The target is a lasso peptide biosynthesis PqqD family chaperone from Streptomyces.

Target sequence: MTVKLRGHVSLAPTEDGVALLDEDSGDYWALNPTGAVVLRTLLDGGTPGEATRQIAQEYSVDAGTAQHDVEELVAALRRARLIETTPGGPQGDDPR

Starting binder: PKELEATIYIDAEEVPESQRLKLIEKLLELRPEIEGISMLKVSMRPVEDEDGNPVLRIILTAYTDQETITKEVKFFAEETGLTLTLDFPDN

Folding the sequences together gives this model.
């Protein structure tokens, strides 16, 4: 899975997290520090699995809980039309 | 807690257009503390009341309860000195 901001979405750091602006709707979102780490990891080209490991380690949260939290955030961001996702597996043909 | 939508109305004359971004920044600080990841949505729209007076309608969406968000909004009003009305129309 590859994650990008949609073209109308701006991102700005906050003191303890990150804010997103949808320039088309004028709506704003704030993420807490854990959410900011996940989003930053994904936007830098990381996978949901990498984000999961990062917050599990950084915030001492078990991997299953961290995985659920990452999945819920991605779903929420997609539902809000703030991000685009594409399949992150091998590109092109990979017959087995 | 559940996902809650709270609506705030502020007289637009209290917040000139040049100050509205700062208001949004302060509103984004209201995000409720929960374990894990939290997200707060702030939607601000200038509208008119029934008399044609300009009002800012602000919708806050967060995973919280009504008592918690009421306390946060009340504290926000006291700190900013803004006159506001709080409503929970979709509860």
């Amino acid at each position: 899975m590859t994650v990008k901001l949609r073209g109308h979405v701006s991102l700005a750091p906050t003191e303890d997290g990150v804010a997103l602006l949808d320039e088309d709707s004028g709506d704003y979102w704030a993420l807490n520090p854990t959410g900011a780490v996940v989003l930053r990891t994904l936007l830098d080209g990381g996978t949901p699995g990498e984000a999961t490991r990062q917050i599990a380690q950084e915030y001492s949260v078990d991997a299953g809980t961290a995985q659920h939290d990452v999945e819920e955030l991605v779903a929420a961001l997609r539902r809000a039309r703030l991000i685009e996702t594409t399949p992150g597996g091998p590109q092109g043909d990979d017959p087995r | 807690p559940k996902e809650l939508e709270a609506t705030i109305y502020i007289d637009a004359e209290e917040v000139p257009e040049s100050q509205r971004l700062k208001l949004i920044e302060k509103l984004l600080e209201l995000r409720p503390e929960i374990e894990g990841i939290s997200m707060l949505k702030v939607s601000m729209r200038p509208v008119e009341d029934e008399d044609g007076n300009p009002v800012l309608r602000i919708i806050l969406t967060a995973y919280t309860d009504q008592e918690t968000i009421t306390k946060e909004v009340k504290f926000f009003a006291e700190e900013t000195g803004l006159t506001l009305t709080l409503d929970f129309p979709d509860n």

The structures here are computed models, and every gain or loss in binding is a prediction rather than a measurement.

The first variant combined L21E, I37P and K74L, and was a better predicted binder than the starting design. In a binder loop, I37 had rested against the target's T34, G35, D69 and L73. Proline kept all but G35, and nearby binder M39 reached target L77. Proline restricts the backbone and may have steadied this loop, though the credit cannot be divided among the changes. On the first helix, L21E gave up a contact with target Y28, while position 74 stayed clear of the target. This became the working design.

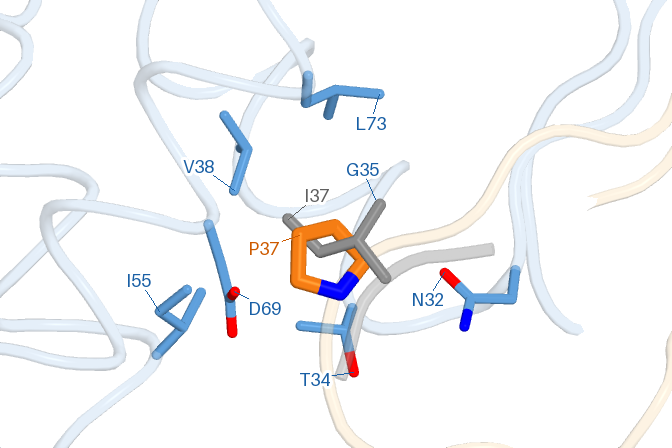
I37P near target T34, G35, D69 and L73, with the old side chain in gray, the new one in orange and target residues in blue. Here and below, any dashes link polar atoms that lie close in one sampled model; the text goes by what most predictions agree on, which may be fewer bonds.

With L40M and V42T, predicted binding was weaker. Both positions lie on the binder's second strand, which pairs with a target strand through backbone hydrogen bonds, 40 to A30 and 42 to Y28. Those bonds survived, but binder L28 lost touch with target W29. A more flexible methionine or a more polar threonine may have supported the strand less well. Neither was kept.

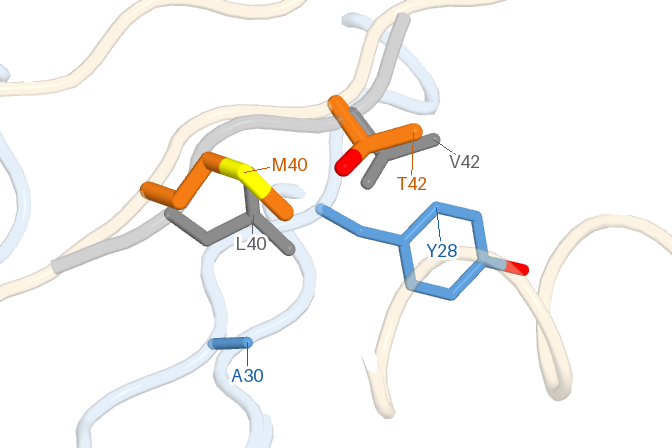
L40M and V42T beside target Y28 and A30.

I69M, on its own, was predicted to be beneficial and joined the working design. This position on the binder's second helix made no lasting contact with the target as either isoleucine or methionine, so the interface contacts do not explain the gain.

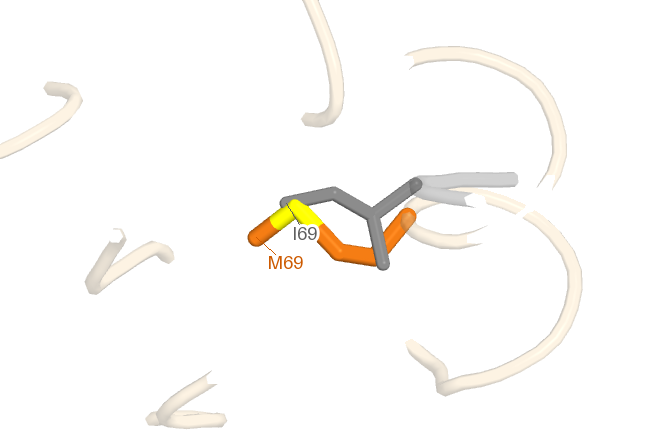
I69M, with no target residue near enough to show.

Adding P1S and S38G gave a variant that ranked higher. Binder S38, in the loop leading into the second strand, had hydrogen-bonded to target N32 through both side chain and backbone. Glycine kept only the backbone-to-backbone bond, and binder G36 lost its bonds to target N32 and T34. In exchange, binder P37 settled against E72 and A76 on a target helix, and M39 reached L73 on the same helix. Glycine's freedom may have allowed this closer packing, although its effect was not separated from that of P1S, which made no target contact. Both were carried forward.

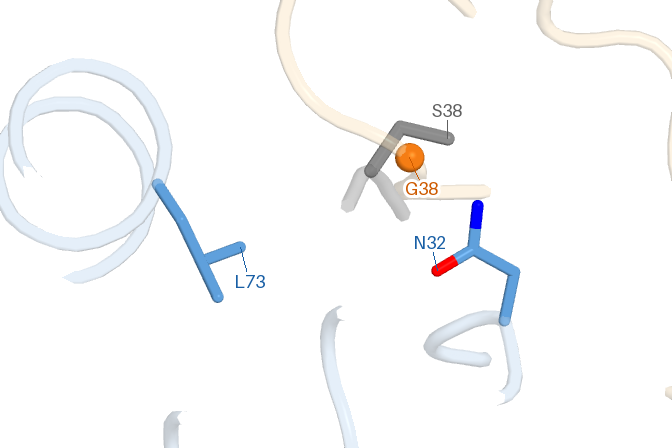
S38G next to target N32 and L73.

V42A alone made a much poorer predicted binder. The backbone bond to target Y28 remained, but farther along the interface, binder R31 and E33 lost their contacts with target N32, and P37 left target A76. Valine favors a strand conformation and offers more nonpolar bulk than alanine, so it probably helps hold the binding face in shape. Valine stayed.

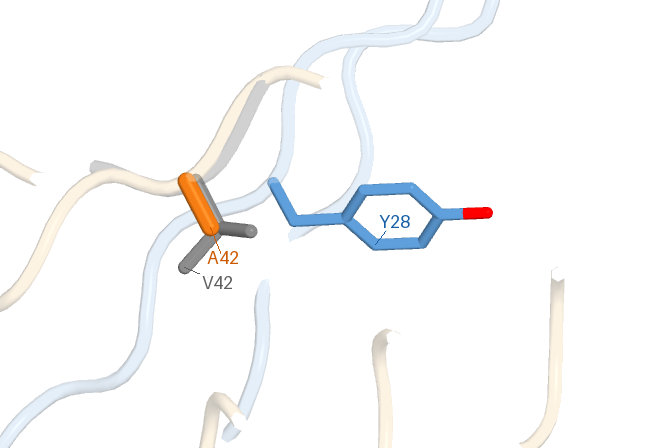
V42A opposite target Y28.

The pair L40Y and R45T was predicted to be highly damaging. Tyrosine preserved the backbone bond to target A30 and added packing against it. At the far end of the same strand, however, R45 had formed a salt bridge with target D27 and a hydrogen bond to the backbone of S25, and the short, uncharged threonine made neither. Losing that anchor is a plausible cause, but the bulky ring may also have contributed. Both changes were dropped.

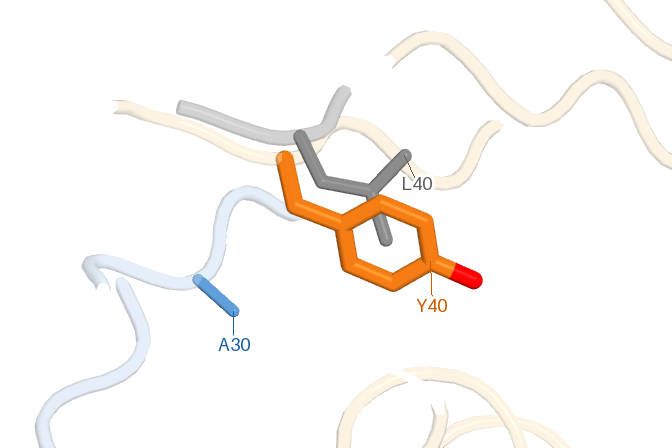
L40Y beside target A30.

P37A with L40F also ranked far below the working design and was set aside. Where proline had lain against target E72, L73 and A76, alanine sat by T34, D69 and L73. Phenylalanine packed against target A30, as tyrosine had, while binder R31 and E33 let go of target N32. A looser loop, a crowded strand or both could account for the decline.

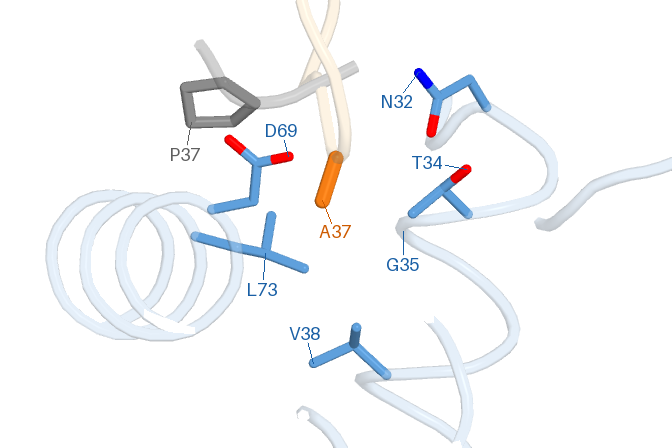
P37A near target T34, D69 and L73, with the old binder overlaid on the new pose.

Predicted binding was much weaker with R31F and R45L. In the loop after the binder's first helix, R31 had formed a salt bridge with target D16 and leaned on N32. Neither phenylalanine there nor leucine at 45 found a stable partner, so the links to target D16, D27 and S25 that these arginines supplied were gone. Nonpolar side chains seem a poor match for these acidic spots, and both arginines were retained.

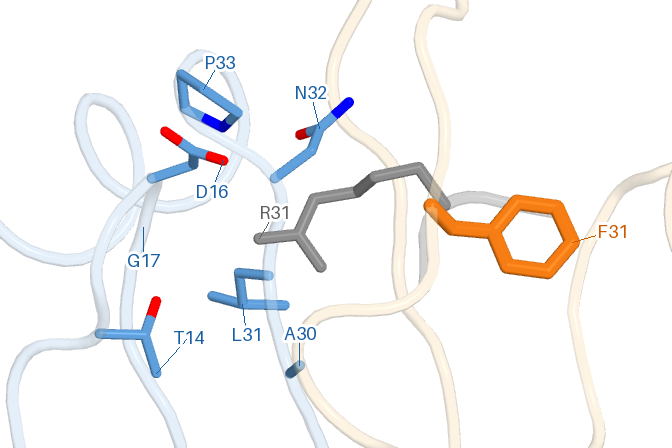
R31F facing target D16, A30 and N32.

R31S, made singly, was predicted to be deleterious. Serine touched target A30 but replaced neither the D16 salt bridge nor the packing on N32. Binder E29 and E33 also lost their hydrogen bonds to target E15 and N32. With nothing else changed, this supports the inference that arginine's reach and charge matter here, and R31 remained.

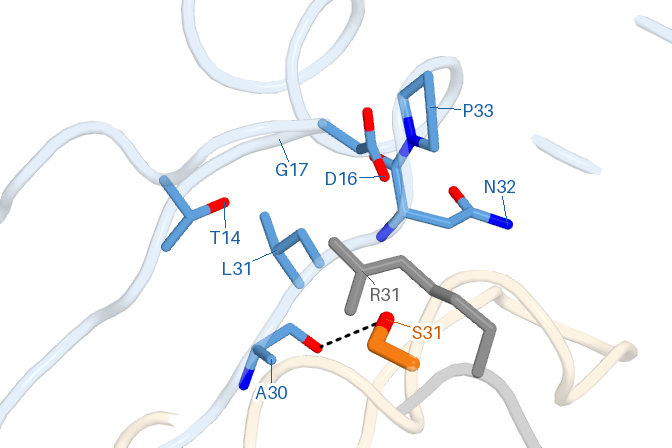
R31S near target D16, A30 and N32.

A variant carrying I8V and P32G ranked lower and was not adopted. Binder positions 8, on the first strand, and 32, in the loop, had no persistent target contacts before or after. Yet neighboring R31 lost its salt bridge with target D16. Swapping a rigid proline for glycine may have left that arginine less well placed, though a contribution from I8V cannot be excluded.

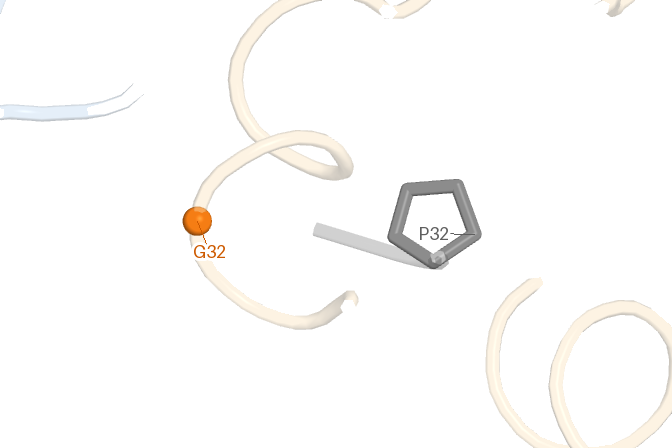
P32G, with the old binder overlaid on the new pose and no target residue close enough to draw.

Together, I24Y, R31F and G36N gave a far poorer predicted binder. On the first helix, tyrosine kept the contact isoleucine had made with target Y28 and added a hydrogen bond to the backbone of G26. In the loop, G36 had only grazed target E72, whereas asparagine hydrogen-bonded to target D69. But phenylalanine again gave up the contacts with target D16 and N32. The new bonds may have been too little to offset that loss, or may have carried costs of their own. None of the changes was kept.

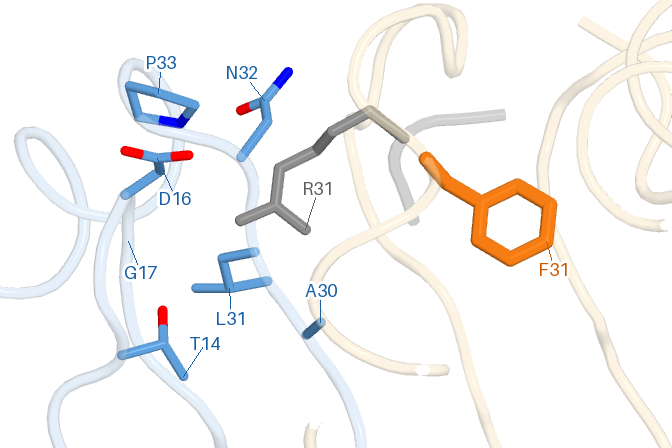
R31F among target T14, D16, A30 and N32.

S1I and P37A weakened predicted binding. The binder's first residue still stayed off the target. Alanine again sat by target T34, D69 and L73 instead of proline's E72, L73 and A76, and binder G36 and G38 gained backbone bonds to target N32. The repeated shift suggests that proline helps set the loop's position, so it is a likelier explanation than S1I. The working design was unchanged.

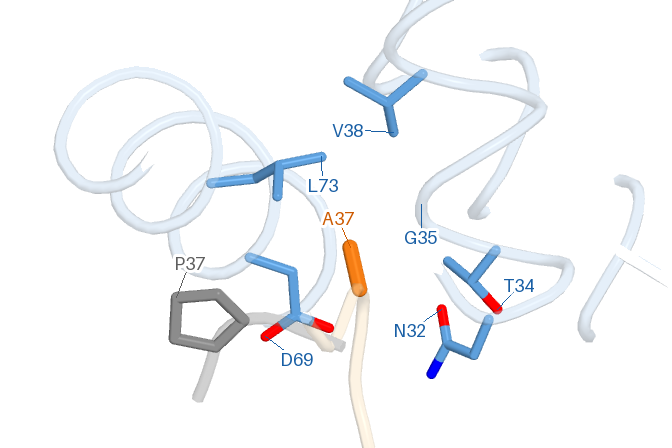
P37A by target T34, N32, D69 and L73, with the old binder overlaid on the new pose.

The combination of G36Y and L40M was predicted to be deleterious and was discarded. Unlike glycine, tyrosine packed against target H68 and E72 and hydrogen-bonded to H68. However, binder P37 lost E72, and R31 and E33 lost target N32. The ring may have displaced the loop, but methionine, despite keeping its backbone bond to target A30, had already appeared in a lower-ranked variant.

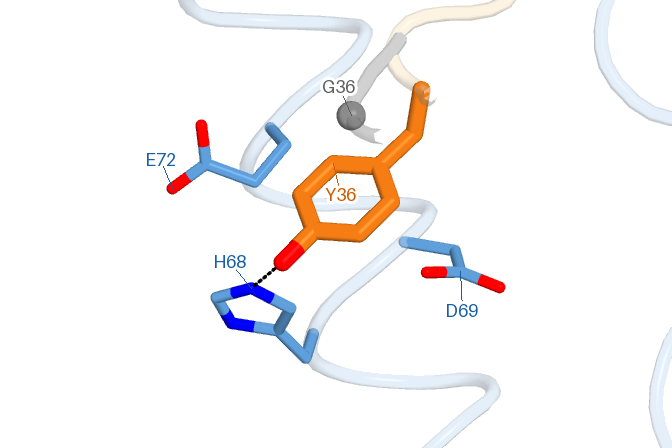
G36Y against target H68, D69 and E72.

A6V with R31Q ranked much lower, and neither was carried forward. Glutamine was long enough to keep touching target N32 but, lacking a charge, could not form the salt bridge with D16. Binder P37 also slid from target E72 and A76 toward T34 and D69. Position 6, on the first strand, made no target contact either way, so any part it played was presumably through the binder's own fold.

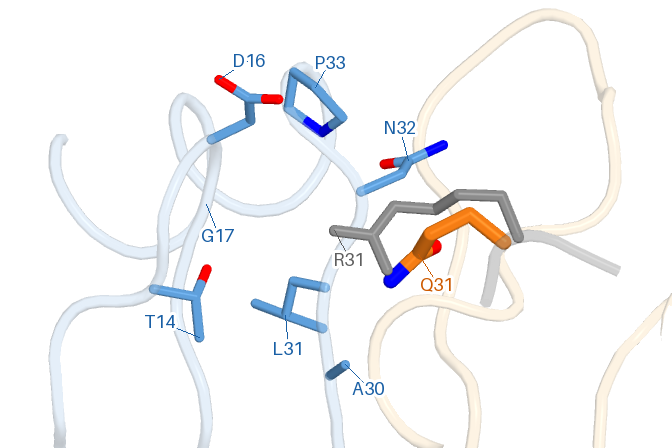
R31Q near target D16 and N32.

I24E, E29Q and V42L were predicted to be strongly damaging as a set. Glutamate at 24 still met target Y28, but put a charge where a nonpolar side chain had covered the ring. Binder E29, on the first helix, had hydrogen-bonded to the backbone of target E15 despite lying near the like charges of E15 and D16. Glutamine removed that repulsion but lost the bond and hardly reached E15. Leucine at 42 kept the backbone bond to target Y28, though it lacks valine's strand-favoring shape. Any of these could have been costly, and all were dropped.

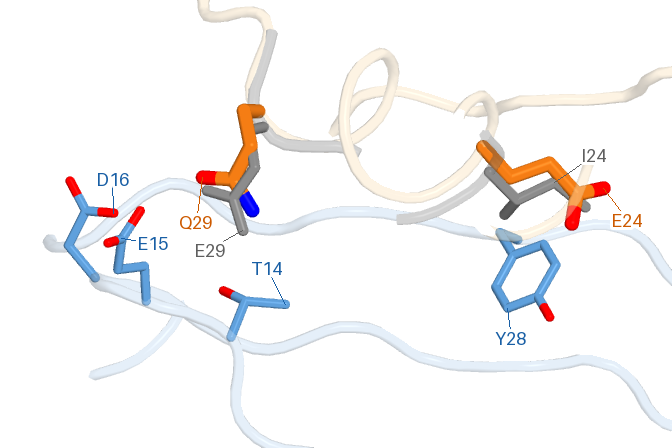
E29Q and I24E near target E15, D16 and Y28.

With E29Y and P37T, the binder ranked below the working design. Tyrosine packed on target E15 without glutamate's hydrogen bond. Threonine bonded to the backbone of target D69 and touched T34, G35 and L73, giving up proline's contacts with E72 and A76. The lost bond or the shifted loop may be responsible, and neither change was kept.

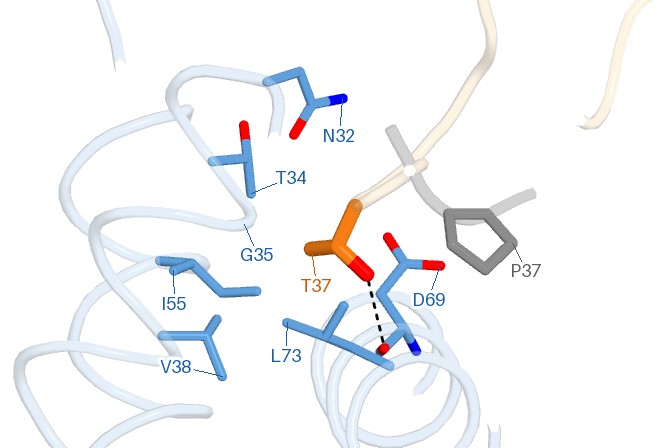
P37T near target T34, G35, D69 and L73, with the old binder overlaid on the new pose.

The best design overall carried P1S, L21E, I37P, S38G, I69M and K74L. It was a far better predicted binder than the starting design, with a confidently modelled interface.

Final binder: SKELEATIYIDAEEVPESQREKLIEKLLELRPEIEGPGMLKVSMRPVEDEDGNPVLRIILTAYTDQETMTKEVLFFAEETGLTLTLDFPDN

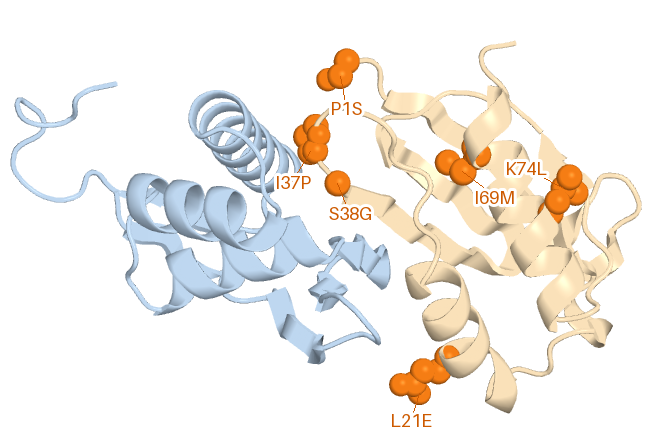
The final complex, with the target in pale blue, the binder in pale orange and the changed side chains as orange spheres.

For this target, the predictions favor a binder strand that pairs backbone to backbone with target Y28, A30 and N32, here through V42, L40 and G38. Valine at 42 appears to matter even though its contact is through the backbone. Leucine at 40 was never bettered, although its replacements always came with other changes. Nonpolar side chains cover the target's hydrophobic surface: binder I24 and L28 on target Y28, and M39 against W29, L31, L73, A76 and L77. Proline at 37, followed by glycine, packs the binder's loop against the target helix at E72, L73 and A76.

The acidic spots favor long, positively charged partners, with binder R31 for target D16, and K41 and R45 for target D27, which binder S43 also hydrogen-bonds. The models argue against removing those arginines or shrinking V42, and, less directly, against loosening the loop at 32 or 37 or adding bulk at 36 or 40. A new contact was repeatedly not enough to improve predicted binding when established ones were lost along with it.